# A Minibinder for an Excisionase Family Protein

Let's begin with an isoleucine. It sits in a loop, between a tryptophan and a glutamate, on our target, an excisionase family protein from Klebsiella aerogenes. Every structure here was modelled rather than measured, so take each effect on binding as a prediction.

Here is the target: MSKNSHVDEYEWVLPNGLGGLEGRMGLSERQIKEYRKWTWIEGIHFKRYSPNPNASGGKMTLWYNYTLINRLIGDA

And here is the starting minibinder, 75 residues long: SEEEEKEVRKQIKKLLRVVGKVGSPSTAAEYTRLFIQNNPELAIKLLREFVEKNKDFFLSNSVFKAVYDVLEEYN

Predicted complex (target, then binder):
């Protein structure tokens, strides 16, 4: 990264897996749930996404804005 | 629906708490745009309700004025 102008791109991650929020930040599923409840804001720090466009009755997955979650920790 | 509106109102309270703690007008604007883009119909409607009830508060502080100004872009 040679320019600060590209820091506006967000890195969205799944909760699970080595590259996911739990693996990258050392957070448990329970801790993530608590942060969603009290601290993180839907649309900003996490959002709902379904890979199936016809999934109105299907399973929705939460994706996390790793960039802004890190910024929130850094700004504390 | 009523459940969606209840949840969005909760998220608005969290938004206002977070931007108030960060104290940065540019961050407040960034967060407000992201919040609105996630669910534009409900976010605009319900955020307007909060702002109209507390207009003097939003206009007296540069951080919360940034929230107000972003919302005004959607008029």
């Amino acid at each position: 990264m040679s320019k600060n102008s590209h820091v506006d791109e967000y890195e969205w991650v799944l909760p699970n897996g080595l590259g996911g929020l739990e693996g990258r930040m050392g957070l448990s599923e329970r801790q993530i749930k608590e942060y969603r409840k009290w601290t993180w804001i839907e649309g900003i720090h996490f959002k709902r996404y379904s890979p199936n466009p016809n999934a109105s009755g299907g399973k929705m997955t939460l994706w996390y804005n790793y960039t802004l979650i890190n910024r929130l920790i850094g700004d504390a | 629906s009523e459940e969606e509106e209840k949840e969005v109102r909760k998220q608005i309270k969290k938004l206002l708490r977070v931007v108030g703690k960060v104290g940065s007008p540019s961050t407040a604007a960034e967060y407000t745009r992201l919040f609105i883009q996630n669910n534009p119909e409900l976010a605009i409607k319900l955020l307007r309700e909060f702002v109209e009830k507390n207009k003097d508060f939003f206009l007296s502080n540069s951080v919360f004025k940034a929230v107000y100004d972003v919302l005004e872009e959607y008029n």

Our isoleucine is target I41. Around it gathered K14, L15 and V18 from the binder's first helix and F35 from its second. The second helix also laid Y31 and L34 against target I44. Each trial made one or more replacements in the working design, meaning the best design up to that point, and was judged against it.

## The first helix and the target's loop

We start with binder R17->E, which ranked about the same and was not kept. The arginine had only brushed target W38, and the glutamate found no lasting partner, so there was probably little to lose by reversing the charge.

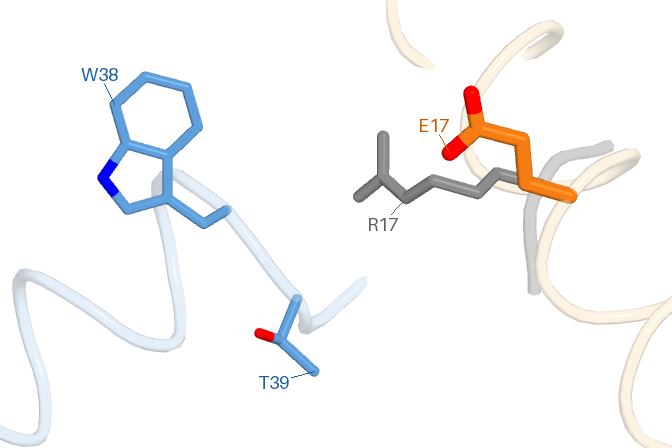
R17->E near target W38 and T39, with the old side chain in gray, the new one in orange and target residues in blue. Throughout, dashed lines are the polar contacts of just the one model drawn; a bond that most other predictions lack is treated as absent in the text.

Next came L15->W, and it ranked far worse. Leucine had rested against target I41, whereas the tryptophan variant could not be placed reliably on the target. The large ring may have needed more room than this spot offered.

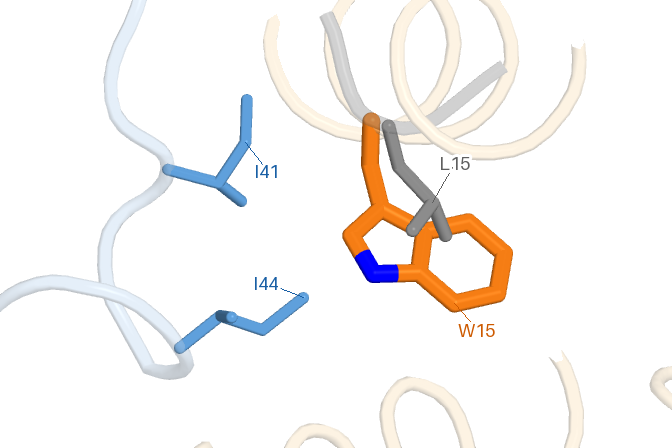
L15->W beside target I41 and I44.

The third trial combined Q11->R, K14->G, Y31->L and F35->A, and was predicted to bind more weakly. Binder Q11 and K14 had hydrogen-bonded to the target's backbone, while Y31 covered target I44 and L68 and F35 met I41. No dependable arrangement emerged afterward, and we cannot single out one replacement as the cause.

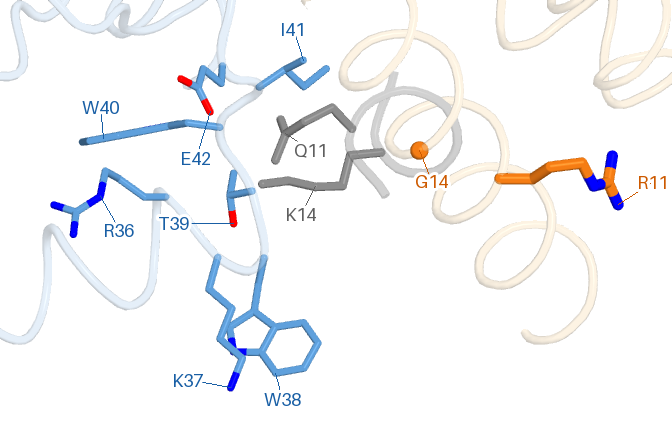
K14->G and Q11->R along target R36 through E42.

N38->S, in the second helix, ranked worse. Asparagine had lain against G43 in the target's loop, and with serine the binder's placement became uncertain. Perhaps the shorter side chain no longer reached the loop.

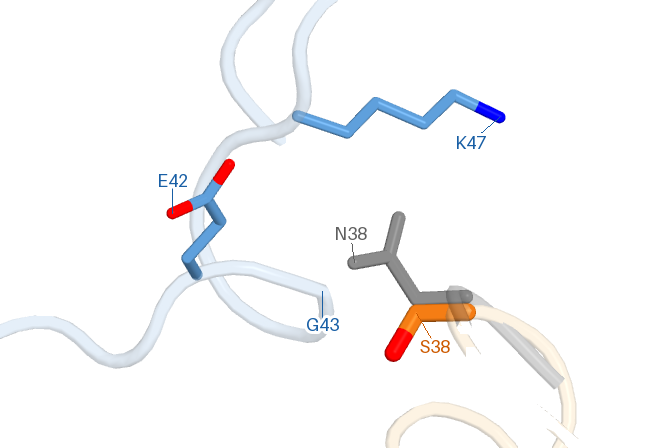
N38->S with target E42, G43 and K47.

## The edge by the target's C-terminus

With V22->R, in the first helix, the design was predicted to bind more tightly. Valine had made no consistent contact, while the longer arginine just reached target L72 and A76. Elsewhere, binder Y31 gained a hydrogen bond to target H45, and binder F35 met target I44, so the benefit may have come partly from a small shift in seating. This became the working design.

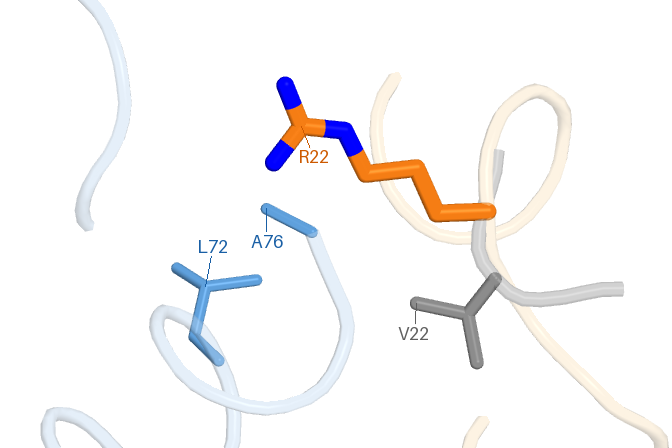
V22->R near target L72 and A76.

## The backbone and side chains around I41

K14->D ranked worse. Lysine had donated hydrogen bonds to the backbone of target R36, K37 and W40 and leaned on I41. Aspartate only grazed I41, and binder L15 lost its hold there too. A target helix ends here, leaving carbonyl oxygens that would be expected to welcome a positive donor and repel a carboxylate.

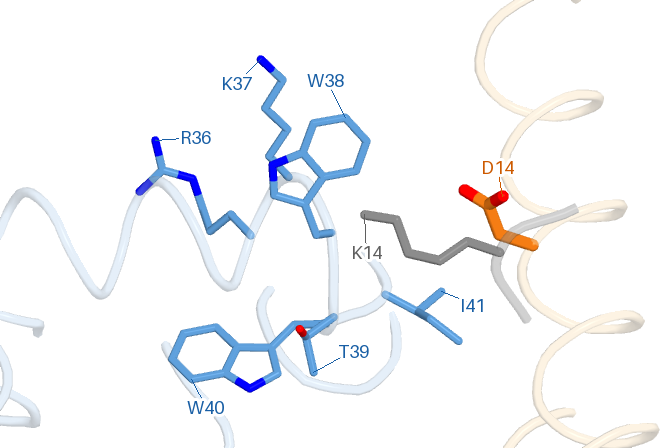
K14->D facing target R36 through I41.

Predicted binding was far weaker for L15->H. In place of leucine's nonpolar contact with target I41, there was no trustworthy model of the complex. Histidine is more polar and brings a rigid ring, and either feature could have spoiled the fit.

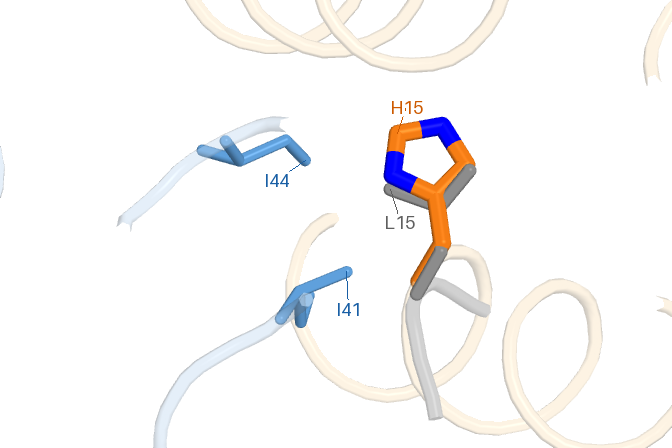
L15->H beside target I41 and I44.

Then came K14->R, which ranked better. Arginine kept lysine's backbone hydrogen bonds, extended them to target W38, and lay against W38 and T39 as well as I41. Its broad guanidinium group can serve several carbonyls at once, which plausibly explains the gain. Binder N38 also picked up target E42, although L15 loosened from target I41 and Y31 left target H45. R14 joined R22 in the working design.

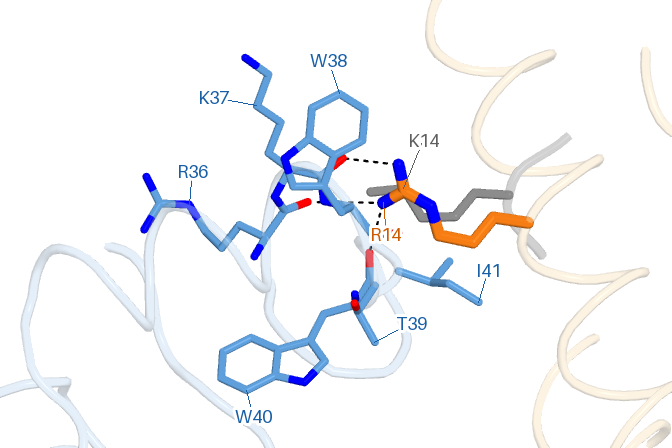
K14->R facing target R36 through I41.

## The nonpolar surface around I44

The ninth trial made G20->K, L34->M, N39->K and K45->R together, and the result was predicted to bind far more tightly. Methionine retained leucine's contacts with target Y10 and I44 and also reached L68. Binder K39, in a loop, skimmed target E42, while positions 20 and 45 had no steady contact before or after.

The neighbors shifted as well. Binder V18 and R22 settled against target L72 and R71, respectively, while E30 lost its salt bridge to target R71 and F35 its contact with target I44. Flexible methionine filling the surface is a tempting explanation, but no variant isolated it. All four replacements were carried forward.

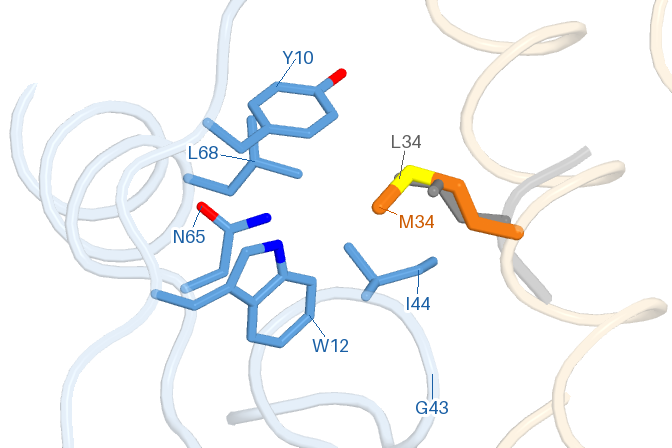
L34->M among target Y10, W12, I44 and L68.

L15->K ranked far worse, and no convincing complex was found. By now leucine touched target I41 and I44 only lightly, so direct contacts hardly explain so large a drop. Together with tryptophan and histidine, lysine suggests that this position needed a compact nonpolar side chain, possibly for the binder's own packing too.

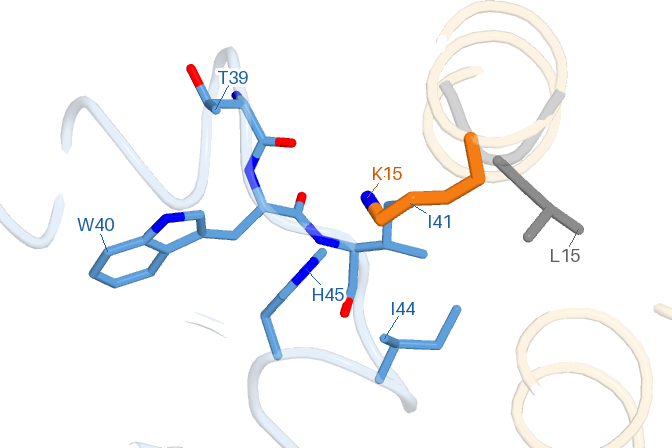
L15->K laid onto the earlier design's pose, near target W40, I41, I44 and H45.

## The polar rim

For E30->Y, in the second helix, the prediction was much weaker binding. Glutamate had hydrogen-bonded to target Y10, despite the nearby negative charge of target D8. Tyrosine made only glancing contact with target H6 and Y10, and a hydrogen bond that binder Y31 had by then formed to target R71 disappeared. The ring apparently could not stand in for the carboxylate.

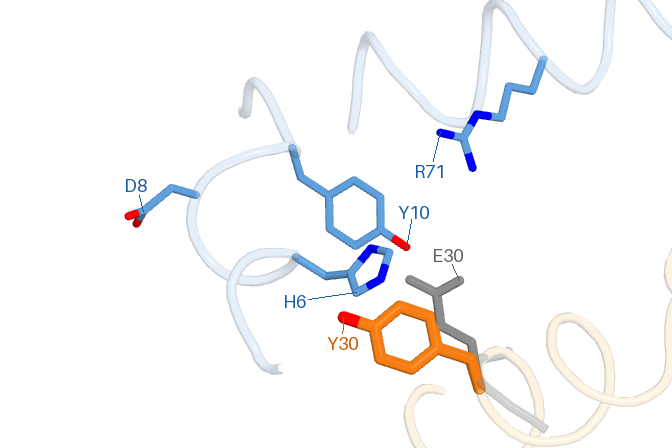
E30->Y with target H6, D8, Y10 and R71.

N38->Q ranked worse. Glutamine still met target E42 and G43 and even reached K47, but binder Q11 lost its contact with target I41 and its hydrogen bond to the E42 backbone. Since the shorter serine had also fallen behind, asparagine's length seems to have suited this spot.

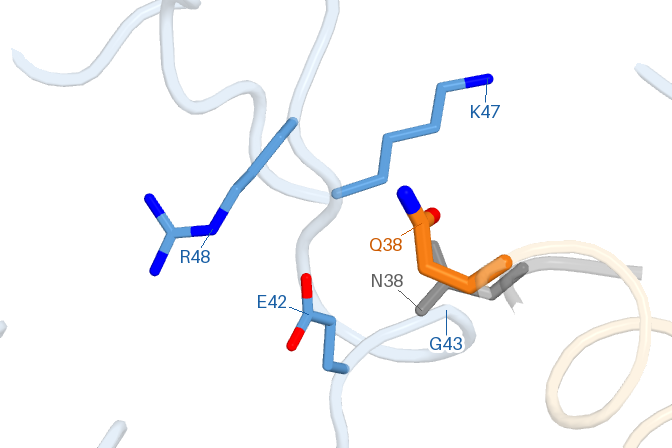
N38->Q with target E42, G43, K47 and R48.

Tried alone, Q11->R was predicted to bind far more weakly. Arginine formed a salt bridge with target E42, which sounds attractive, but gave up glutamine's bond to that residue's backbone and its contact with I41. Binder R14 also lost its hold on target W38's backbone and on T39, and V18 left target L72. The new charge pair seems not to have repaid the disturbance.

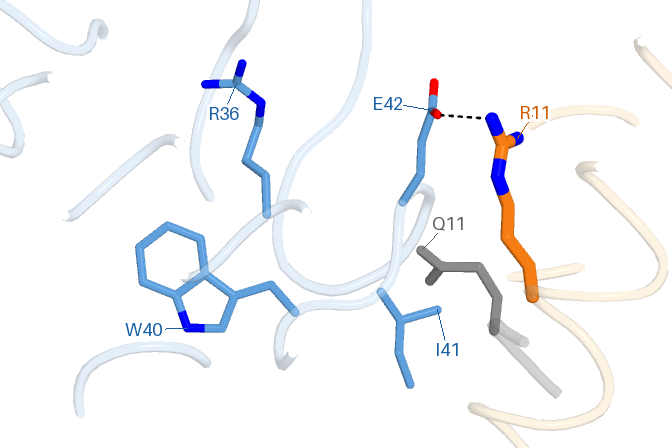
Q11->R near target R36, W40, I41 and E42.

E30->D ranked far worse, and the binder had no clear position on the target. The charge was unchanged, but the side chain was a carbon shorter. It may have lacked the reach for glutamate's hydrogen bond to target Y10 while still being repelled by D8.

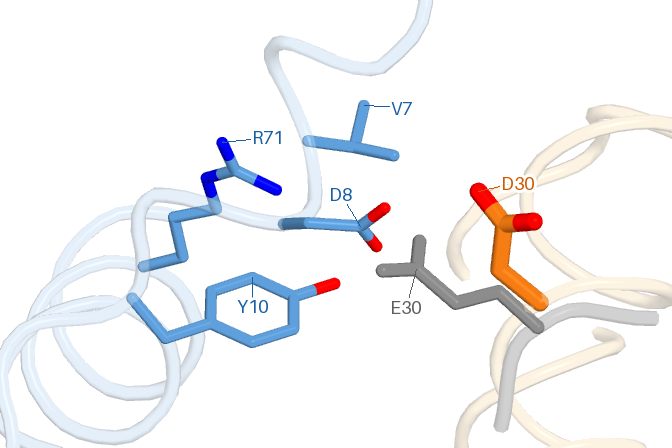
E30->D with target V7, D8, Y10 and R71.

Weaker binding was predicted for R22->I. In the working design, arginine lay along target R71, despite their like charges, and formed a salt bridge with target D75. Isoleucine scarcely reached D75, and binder Y31 lost its bond to R71. Like the original valine, it was probably limited by being short and uncharged.

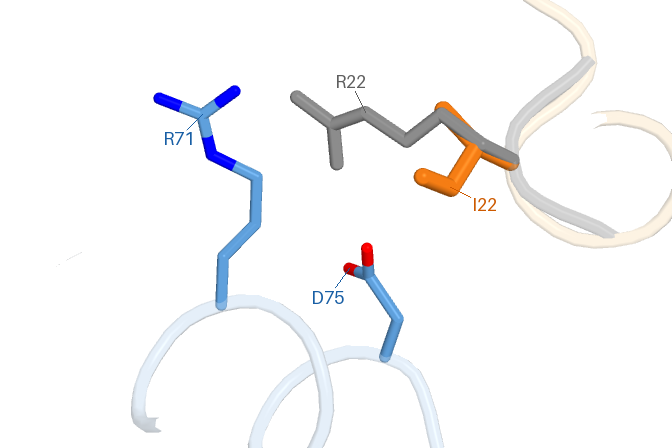
R22->I beside target R71 and D75.

## Across the faces of both helices

M34->F ranked far worse. Methionine had fitted among target Y10, I44 and L68, whereas phenylalanine left the complex poorly defined. Leucine and methionine had both been accommodated, so the likely difficulty was the broad, stiff ring.

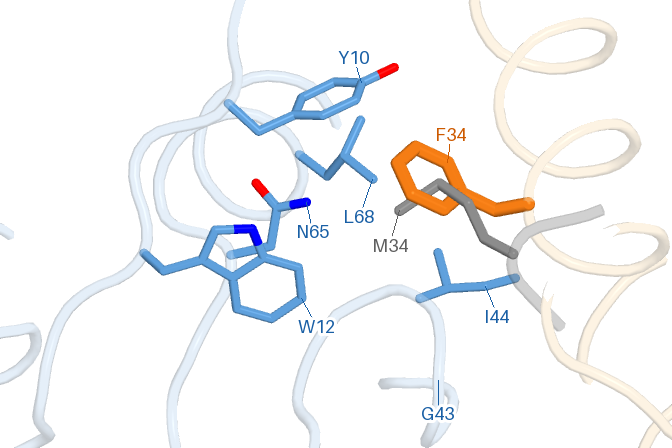
M34->F among target Y10, W12, I44 and L68.

Another trial joined V8->Q, R14->K, R22->I and N38->D, and was predicted to bind far more weakly. Position 8 stayed clear of the target. Lysine gave up arginine's contacts with target W38 and T39, isoleucine lost the salt bridge to target D75, and aspartate put a negative charge beside target E42. Earlier trials had favored arginine at both 14 and 22, but we cannot apportion this loss.

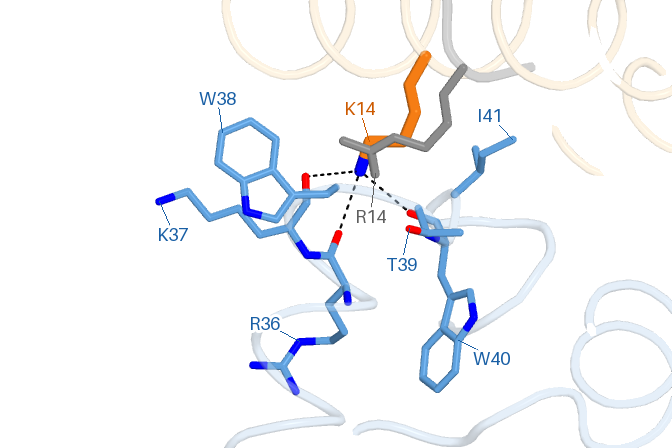
R14->K facing target R36 through I41.

Y31->E ranked far worse. Tyrosine had covered target I44 and L68 while hydrogen-bonding to R71, and the glutamate variant gave no reliable binding arrangement. Whatever attraction R71 offered, a charge was presumably a poor substitute for a ring on that nonpolar surface.

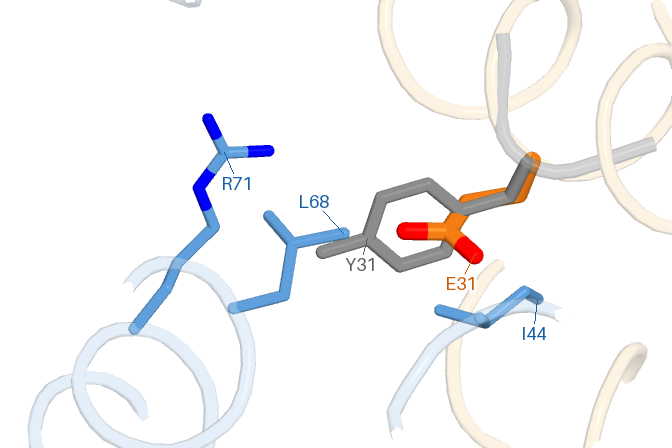
Y31->E laid onto the earlier design's pose, with target I44, L68 and R71.

## The whole interface

The best design overall was the one from the ninth trial, which ranked far better than the start. It carried K14->R, G20->K, V22->R, L34->M, N39->K and K45->R, and its interface was modelled with confidence.

Here is its sequence: SEEEEKEVRKQIKRLLRVVKKRGSPSTAAEYTRMFIQNKPELAIRLLREFVEKNKDFFLSNSVFKAVYDVLEEYN

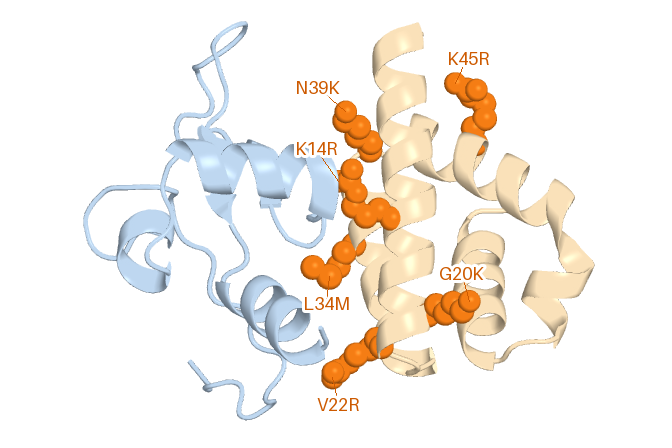
The final complex, with the target in pale blue, the binder in pale orange and side chains that differ from the start as orange spheres.

So what does this target want from a binder? The predictions favored nonpolar cover for target I41, I44 and L68, supplied by binder V18, Y31, M34 and F35, with leucine close by at 15. V18 was never varied, and M34 arrived only as part of a group. They also favored arginine at 14, to meet the backbone carbonyls where a target helix ends, and arginine at 22, to reach target D75.

Around the rim, they favored polar side chains of particular lengths: glutamine at 11 for the backbone of target E42, glutamate at 30 for target Y10, and asparagine at 38 against target E42 and G43.

They argued against rings or a positive charge at 15, phenylalanine at 34, acids at 14 or 31, and short nonpolar side chains at 22. Even a conservative replacement at 30 or 38, or an inviting salt bridge at 11, weakened predicted binding, so ask what a side chain already does before you trade it for a new contact.